The target was an N-acetyltransferase from Gryllotalpicola.

Target sequence: MDDSDTTVRDTGSRYLIAIGATDAGFLEYLDQGPRRVFLHTEVSPEFGGRGLAGQLVRAALDDVRAQGKRLVNFCPYVAGFLEKNHEWDELIDRPTPAVLEAVRAYSDR

Starting nanobody, numbered sequentially along the chain: QVQLVESGGGLVQPGRSLRLSCAASGYPISLVLTAWYRQAPGKQRELVASISWKGNTYYADSVKGRFTISRDNGKNTVYLQMNSLKPEDTAVYYCNVNALPYWGQGTQVTVSS

Predicted complex (target, then binder):
Amino acid sequence: MDDSDTTVRDTGSRYLIAIGATDAGFLEYLDQGPRRVFLHTEVSPEFGGRGLAGQLVRAALDDVRAQGKRLVNFCPYVAGFLEKNHEWDELIDRPTPAVLEAVRAYSDR
Amino acid sequence: QVQLVESGGGLVQPGRSLRLSCAASGYPISLVLTAWYRQAPGKQRELVASISWKGNTYYADSVKGRFTISRDNGKNTVYLQMNSLKPEDTAVYYCNVNALPYWGQGTQVTVSS
């Protein structure tokens, strides 16, 4: 019986999804005060079609709630996910000026 | 306050093109994620295309190669160029920023022979 090898872990700047020892994708974020800002999601093409991006995003959203944080989403994949899955809608904040400044500074690195 | 106004929809024959506009006020579009969604009768709304604050673009597989999202920061407007339209593209099209759960009235696109 195949064991589930899929895991999601938080590095402090990315949620990583792995199958066994192999990293399959990530969701990159930054924190600005009480707000976790989702920036980019990527799953390696060789792992596409397995629902890994959805698993990654669900785990990340659950973690944002568990940590008592708010969400500001700049990630296109997450935008699509949230349109299909509304149980996290109460977490979604407008970008504040401080968040916009943080994102701009991030993009300049 | 962010306000978004969609326009450019219409009735067209298959194989033709339309360009949708999303005129924004309240925030510079260069600082936010802007996305086009569509909703056909009886279906869930789906993401069609997006353009990030960095200018990176993303497309649903069903529209890749046919649709192009772009922006004009001077006009604070995001566009969706829809080429090679198919009946399956028939829907109300909405623009949205940062996946906020607020929607305008959208613009109807109907592709029919």

All structures and binding effects described here were computed, and however plausible, none was measured.

The first variant combined p.Ser50Tyr, p.Lys54His and p.Ala99Tyr, and computed binding went down sharply. In the starting binder, Ser50 had grazed target Pro76, Lys54 had rested on target Ser107, and Ala99 on target Ala79. The variant could not be placed reliably on the target, so no one mutation could be blamed. The starting design remained the running best.

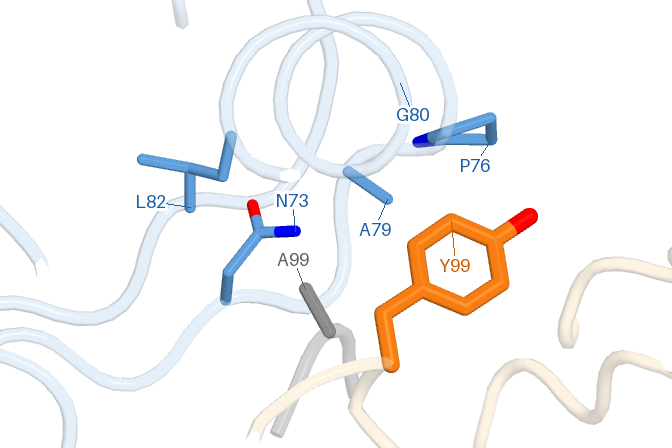
Binder mutation p.Ala99Tyr near target Asn73, Ala79 and Leu82, with the old side chain gray, the new one orange and target residues blue. In every panel, a dashed line is a polar contact in that particular model; some don't hold up in repeat predictions, and the text doesn't count them.

With p.Ser50Asn, p.Ala99Tyr and p.Leu100Asp, computed binding went up greatly, and this became the running best. Asn50, in CDR2, lay against target Pro76 and hydrogen-bonded to its backbone, which a short serine may have been unable to reach. In CDR3, Tyr99 gave up target Ala79 and Asp100 loosened its hold on target Arg94, leaving both only brushing that arginine. The binder also shifted, its Ser52 meeting target Pro76 and its Trp53 bonding to the backbone of target Leu39, so the credit could not yet be divided.

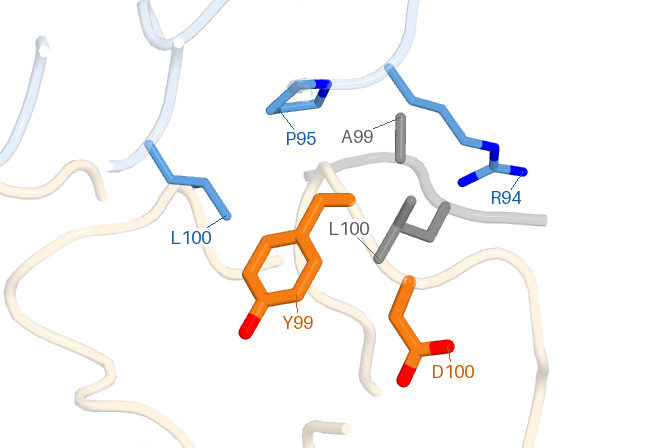
Mutations p.Ala99Tyr and p.Leu100Asp near target Arg94 and Pro95, with the old binder laid onto the new pose.

Next came p.Val32Leu and p.Trp53Phe, with which computed binding went up. Binder Leu32, like the valine, scarcely reached target Phe74 and Leu100. Phe53 lost tryptophan's hydrogen bond but kept target Leu39, Phe74, Tyr106 and Ser107 and added Val103, suggesting that a smaller ring suited this largely hydrophobic patch. Both mutations entered the running best.

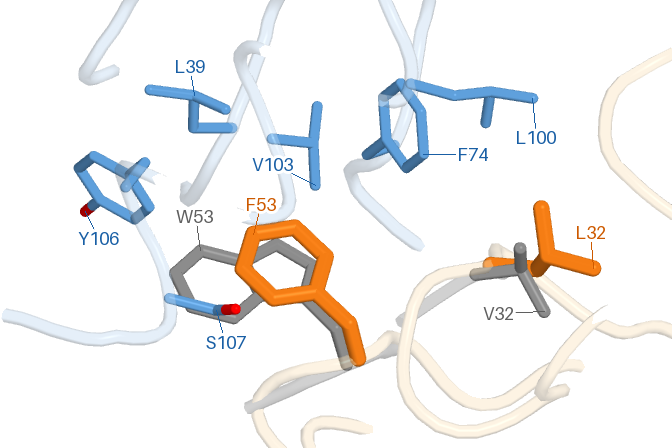
Mutations p.Trp53Phe and p.Val32Leu among target Leu39, Phe74, Leu100, Val103 and Tyr106.

The single mutation p.Tyr58Asn sent computed binding far down. Binder Tyr58 had covered target Pro76, Tyr77 and Gly80, whereas asparagine reached only the proline. Glycine leaves a helix surface open to a broad ring, and new hydrogen bonds elsewhere apparently could not replace that cover. Tyr58 stayed.

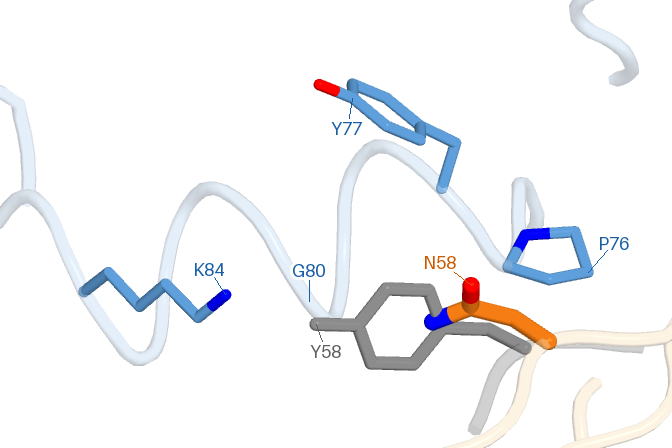
Mutation p.Tyr58Asn beside target Pro76, Tyr77 and Gly80.

Computed binding went down with p.Leu31Phe in CDR1. The phenylalanine kept leucine's contact with target Arg104 and added Ser107, so the contacts did not explain the decline. Touching more of the target was no guarantee of improvement, and Leu31 was kept.

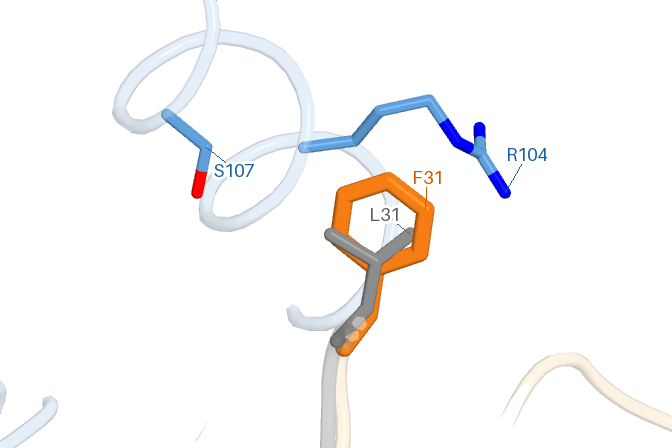
Mutation p.Leu31Phe beside target Arg104 and Ser107.

Pairing p.Asn50Glu with p.Pro101Tyr brought a steep fall in computed binding, and the pair was dropped. Binder Asn50 had bonded to the backbone of target Pro76, and Pro101 had leaned on target Arg94. No dependable pose emerged. Charged glutamate cannot donate a hydrogen bond as asparagine does, and removing proline may have loosened CDR3; either could have mattered.

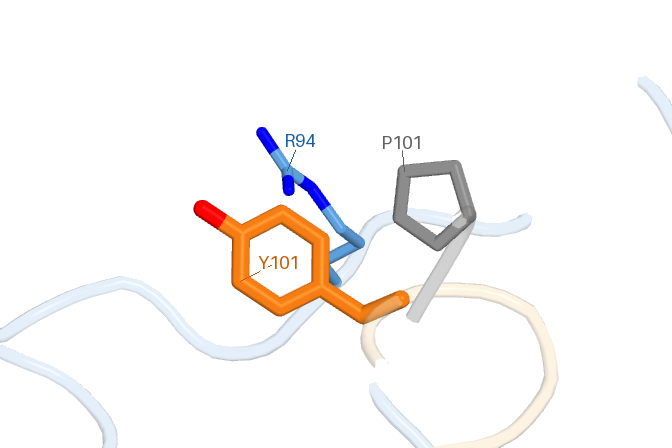
Mutation p.Pro101Tyr near target Arg94, with the variant laid onto the earlier design's pose.

When p.Phe53Trp restored the original residue, computed binding went down. Tryptophan regained its bond to the backbone of target Leu39 but lost Val103, and binder Leu47 came off target Ala79. This variant isolated position 53, where nonpolar fit seemed worth more than the hydrogen bond. Phe53 remained.

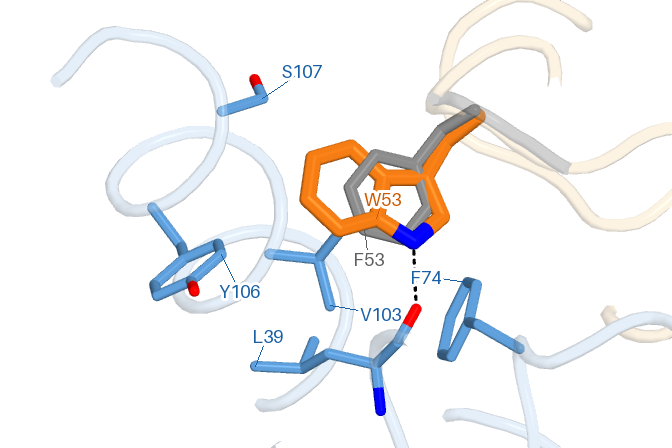
Mutation p.Phe53Trp among target Leu39, Phe74, Val103, Tyr106 and Ser107.

For p.Leu33Phe with p.Tyr99Phe, computed binding went down heavily. In the running best, Leu33 sat against target Phe74 and Pro76, and Tyr99 had settled on target Ile92. The variant had no trustworthy placement and was set aside. Crowding at position 33 and loss of the hydroxyl at 99 were both possible causes.

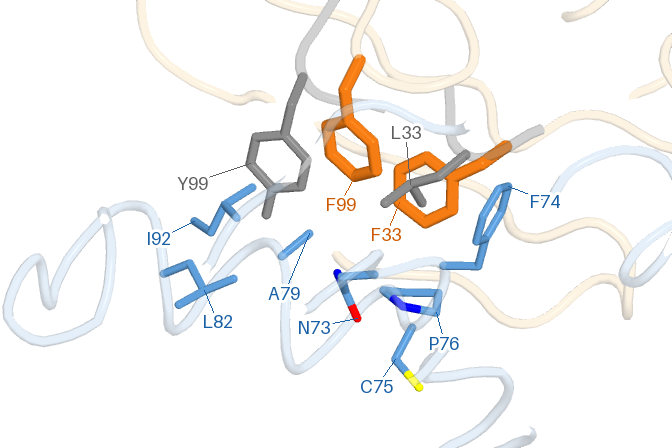
Mutations p.Leu33Phe and p.Tyr99Phe near target Asn73, Phe74, Pro76 and Ile92.

A variant carrying p.Leu33Trp and p.Tyr58Phe also took computed binding a long way down and was discarded. It altered two binder residues that lay on target Pro76, and its pose was too uncertain to read. Both aromatic replacements of Leu33 had now accompanied large losses, hinting at limited room, although neither was tested alone.

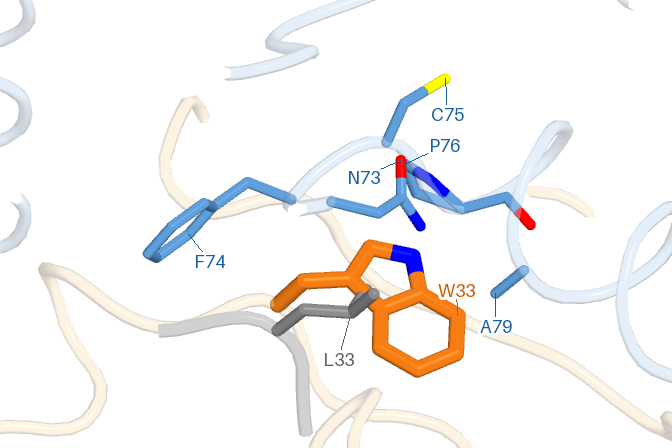
Mutation p.Leu33Trp near target Phe74, Cys75 and Pro76.

On its own, p.Lys54His made computed binding go down steeply. Binder Lys54 had lain against target His40, but histidine met Tyr106 instead, and binder Leu47 lost target Ala79. The long, flexible lysine perhaps followed the surface better than a short, rigid ring, and it was retained. The same mutation may have contributed to the first variant's decline.

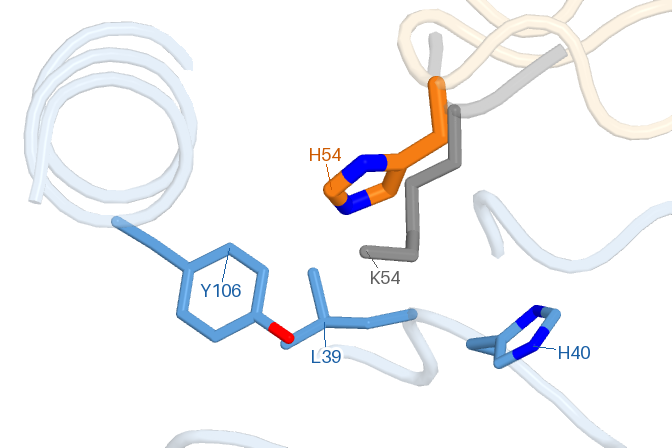
Mutation p.Lys54His near target Leu39, His40 and Tyr106.

After p.Asn50Leu, computed binding went far down. Leucine is close to asparagine in size, but its side chain cannot hydrogen-bond to the backbone of target Pro76. No reliable complex was predicted, which suggested that filling the space was not enough. Asn50 stayed.

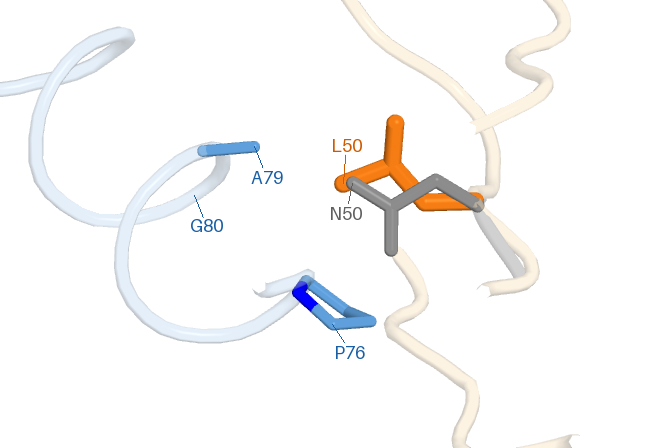
Mutation p.Asn50Leu near target Pro76, Ala79 and Gly80.

With p.Asn56Ser in CDR2, computed binding went up, giving a new running best. Serine, like asparagine, hydrogen-bonded to target His40 and rested on Pro76. The unchanged contacts left the gain unexplained, though a shorter side chain might give up less freedom in making the same bond.

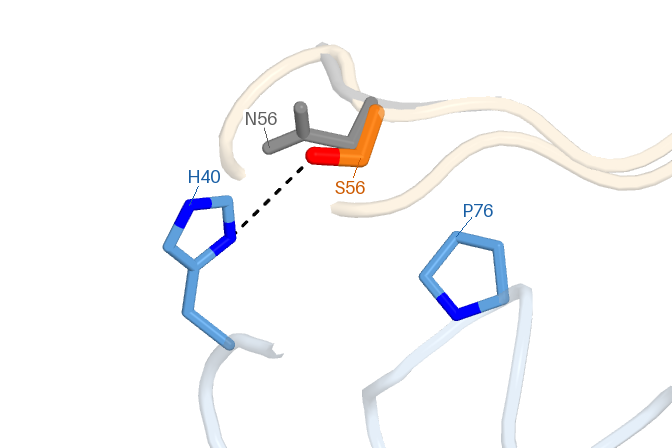
Mutation p.Asn56Ser beside target His40 and Pro76.

Together, p.Tyr27Phe, p.Ile51Lys and p.Ser56Val drove computed binding sharply down, and none was kept. Binder Phe27 still lay on target Leu100, while Lys51 lost isoleucine's faint contact with target Pro76. Val56 stayed on that proline but, lacking a hydroxyl, lost the bond to target His40. Binder Tyr99 also lost a hydrogen bond to target Asn73, so the damage was spread out and could not be assigned to one mutation.

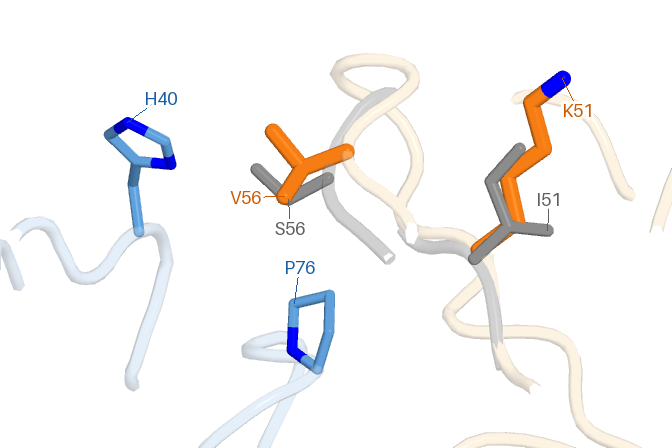
Mutations p.Ser56Val and p.Ile51Lys near target His40 and Pro76.

Computed binding went down by a wide margin with p.Leu31Lys, p.Leu32Val and p.Tyr58Thr, leaving the running best unchanged. Binder Lys31 left target Arg104, possibly repelled by its like charge, and Val32 remained as peripheral as the leucine. Thr58 only skimmed target Pro76 and lost Tyr77 and Gly80. This echoed the asparagine at position 58, though here the cause was not isolated.

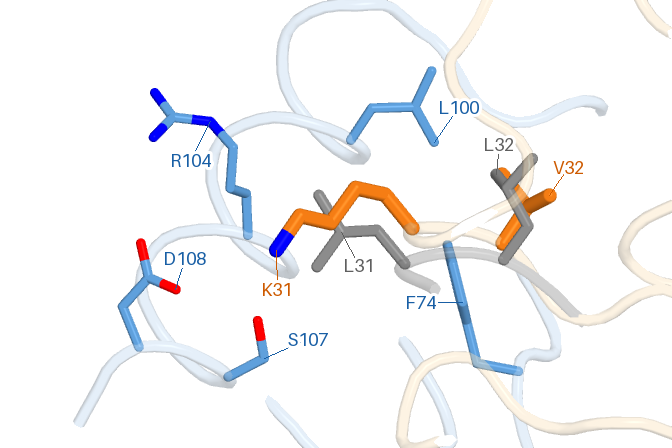
Mutations p.Leu31Lys and p.Leu32Val near target Phe74, Leu100 and Arg104.

The combination of p.Asn50Ser, p.Lys54Leu and p.Tyr99Thr produced a large drop in computed binding and was not adopted. Binder Leu54 still met target His40, and Thr99 kept the bond to target Asn73 while losing Ile92. Ser50 lost the backbone bond to target Pro76, and binder Ser56 and Tyr58 also came off that proline, suggesting that CDR2 had loosened.

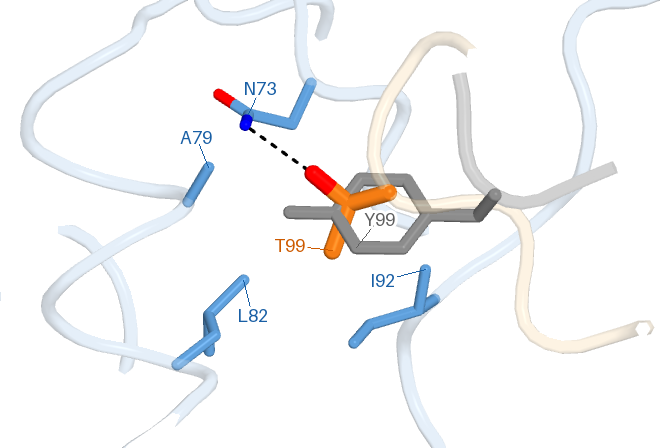
Mutation p.Tyr99Thr near target Asn73, Leu82 and Ile92.

Made alone, p.Asn50Ser was enough for computed binding to go down greatly, so Asn50 was kept. Serine again only grazed target Pro76. Binder Ser56 lost its bond to target His40, and Tyr99 lost both target Asn73 and Ile92. The asparagine therefore seemed to hold the binder where other residues could make their own contacts.

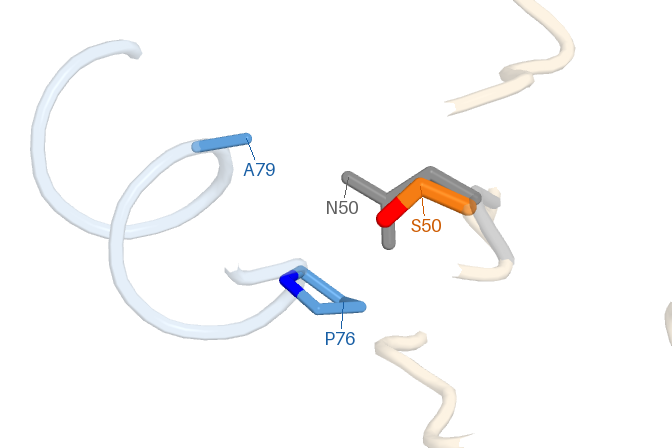
Mutation p.Asn50Ser beside target Pro76 and Ala79.

The best design overall carried p.Val32Leu, p.Ser50Asn, p.Trp53Phe, p.Asn56Ser, p.Ala99Tyr and p.Leu100Asp. Its computed binding was far above that of the start, and its interface was predicted with confidence.

Final sequence: QVQLVESGGGLVQPGRSLRLSCAASGYPISLLLTAWYRQAPGKQRELVANISFKGSTYYADSVKGRFTISRDNGKNTVYLQMNSLKPEDTAVYYCNVNYDPYWGQGTQVTVSS

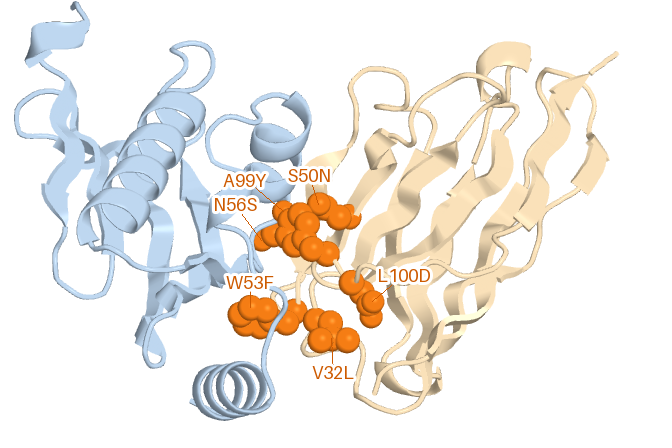
The final complex, with the target pale blue, the binder pale orange and side chains that differ from the start as orange spheres.

The predictions favored a binder built around target Pro76, surrounded by binder positions 33, 50, 52, 56 and 58. Position 50 needed asparagine, apparently for its reach and its hydrogen bond to the backbone, and every variant with a shorter, nonpolar or acidic replacement fared much worse. Position 58 favored tyrosine's broad ring over target Tyr77 and Gly80. At target His40, the preferred partners were a small polar serine at 56 and lysine at 54. The patch around target Leu39, Phe74, Val103 and Tyr106 favored phenylalanine at 53. Binder Asn98 and Tyr99 added hydrogen bonds to target Asn73, although the separate value of those bonds, like that of Leu32 and Asp100, was not established.

The changes to avoid, on these predictions, were replacing Asn50, shrinking Tyr58, and introducing histidine at 54, tryptophan at 53 or phenylalanine at 31. Aromatic residues at 33 and a nonpolar residue at 56 were also suspect, but were seen only alongside other mutations.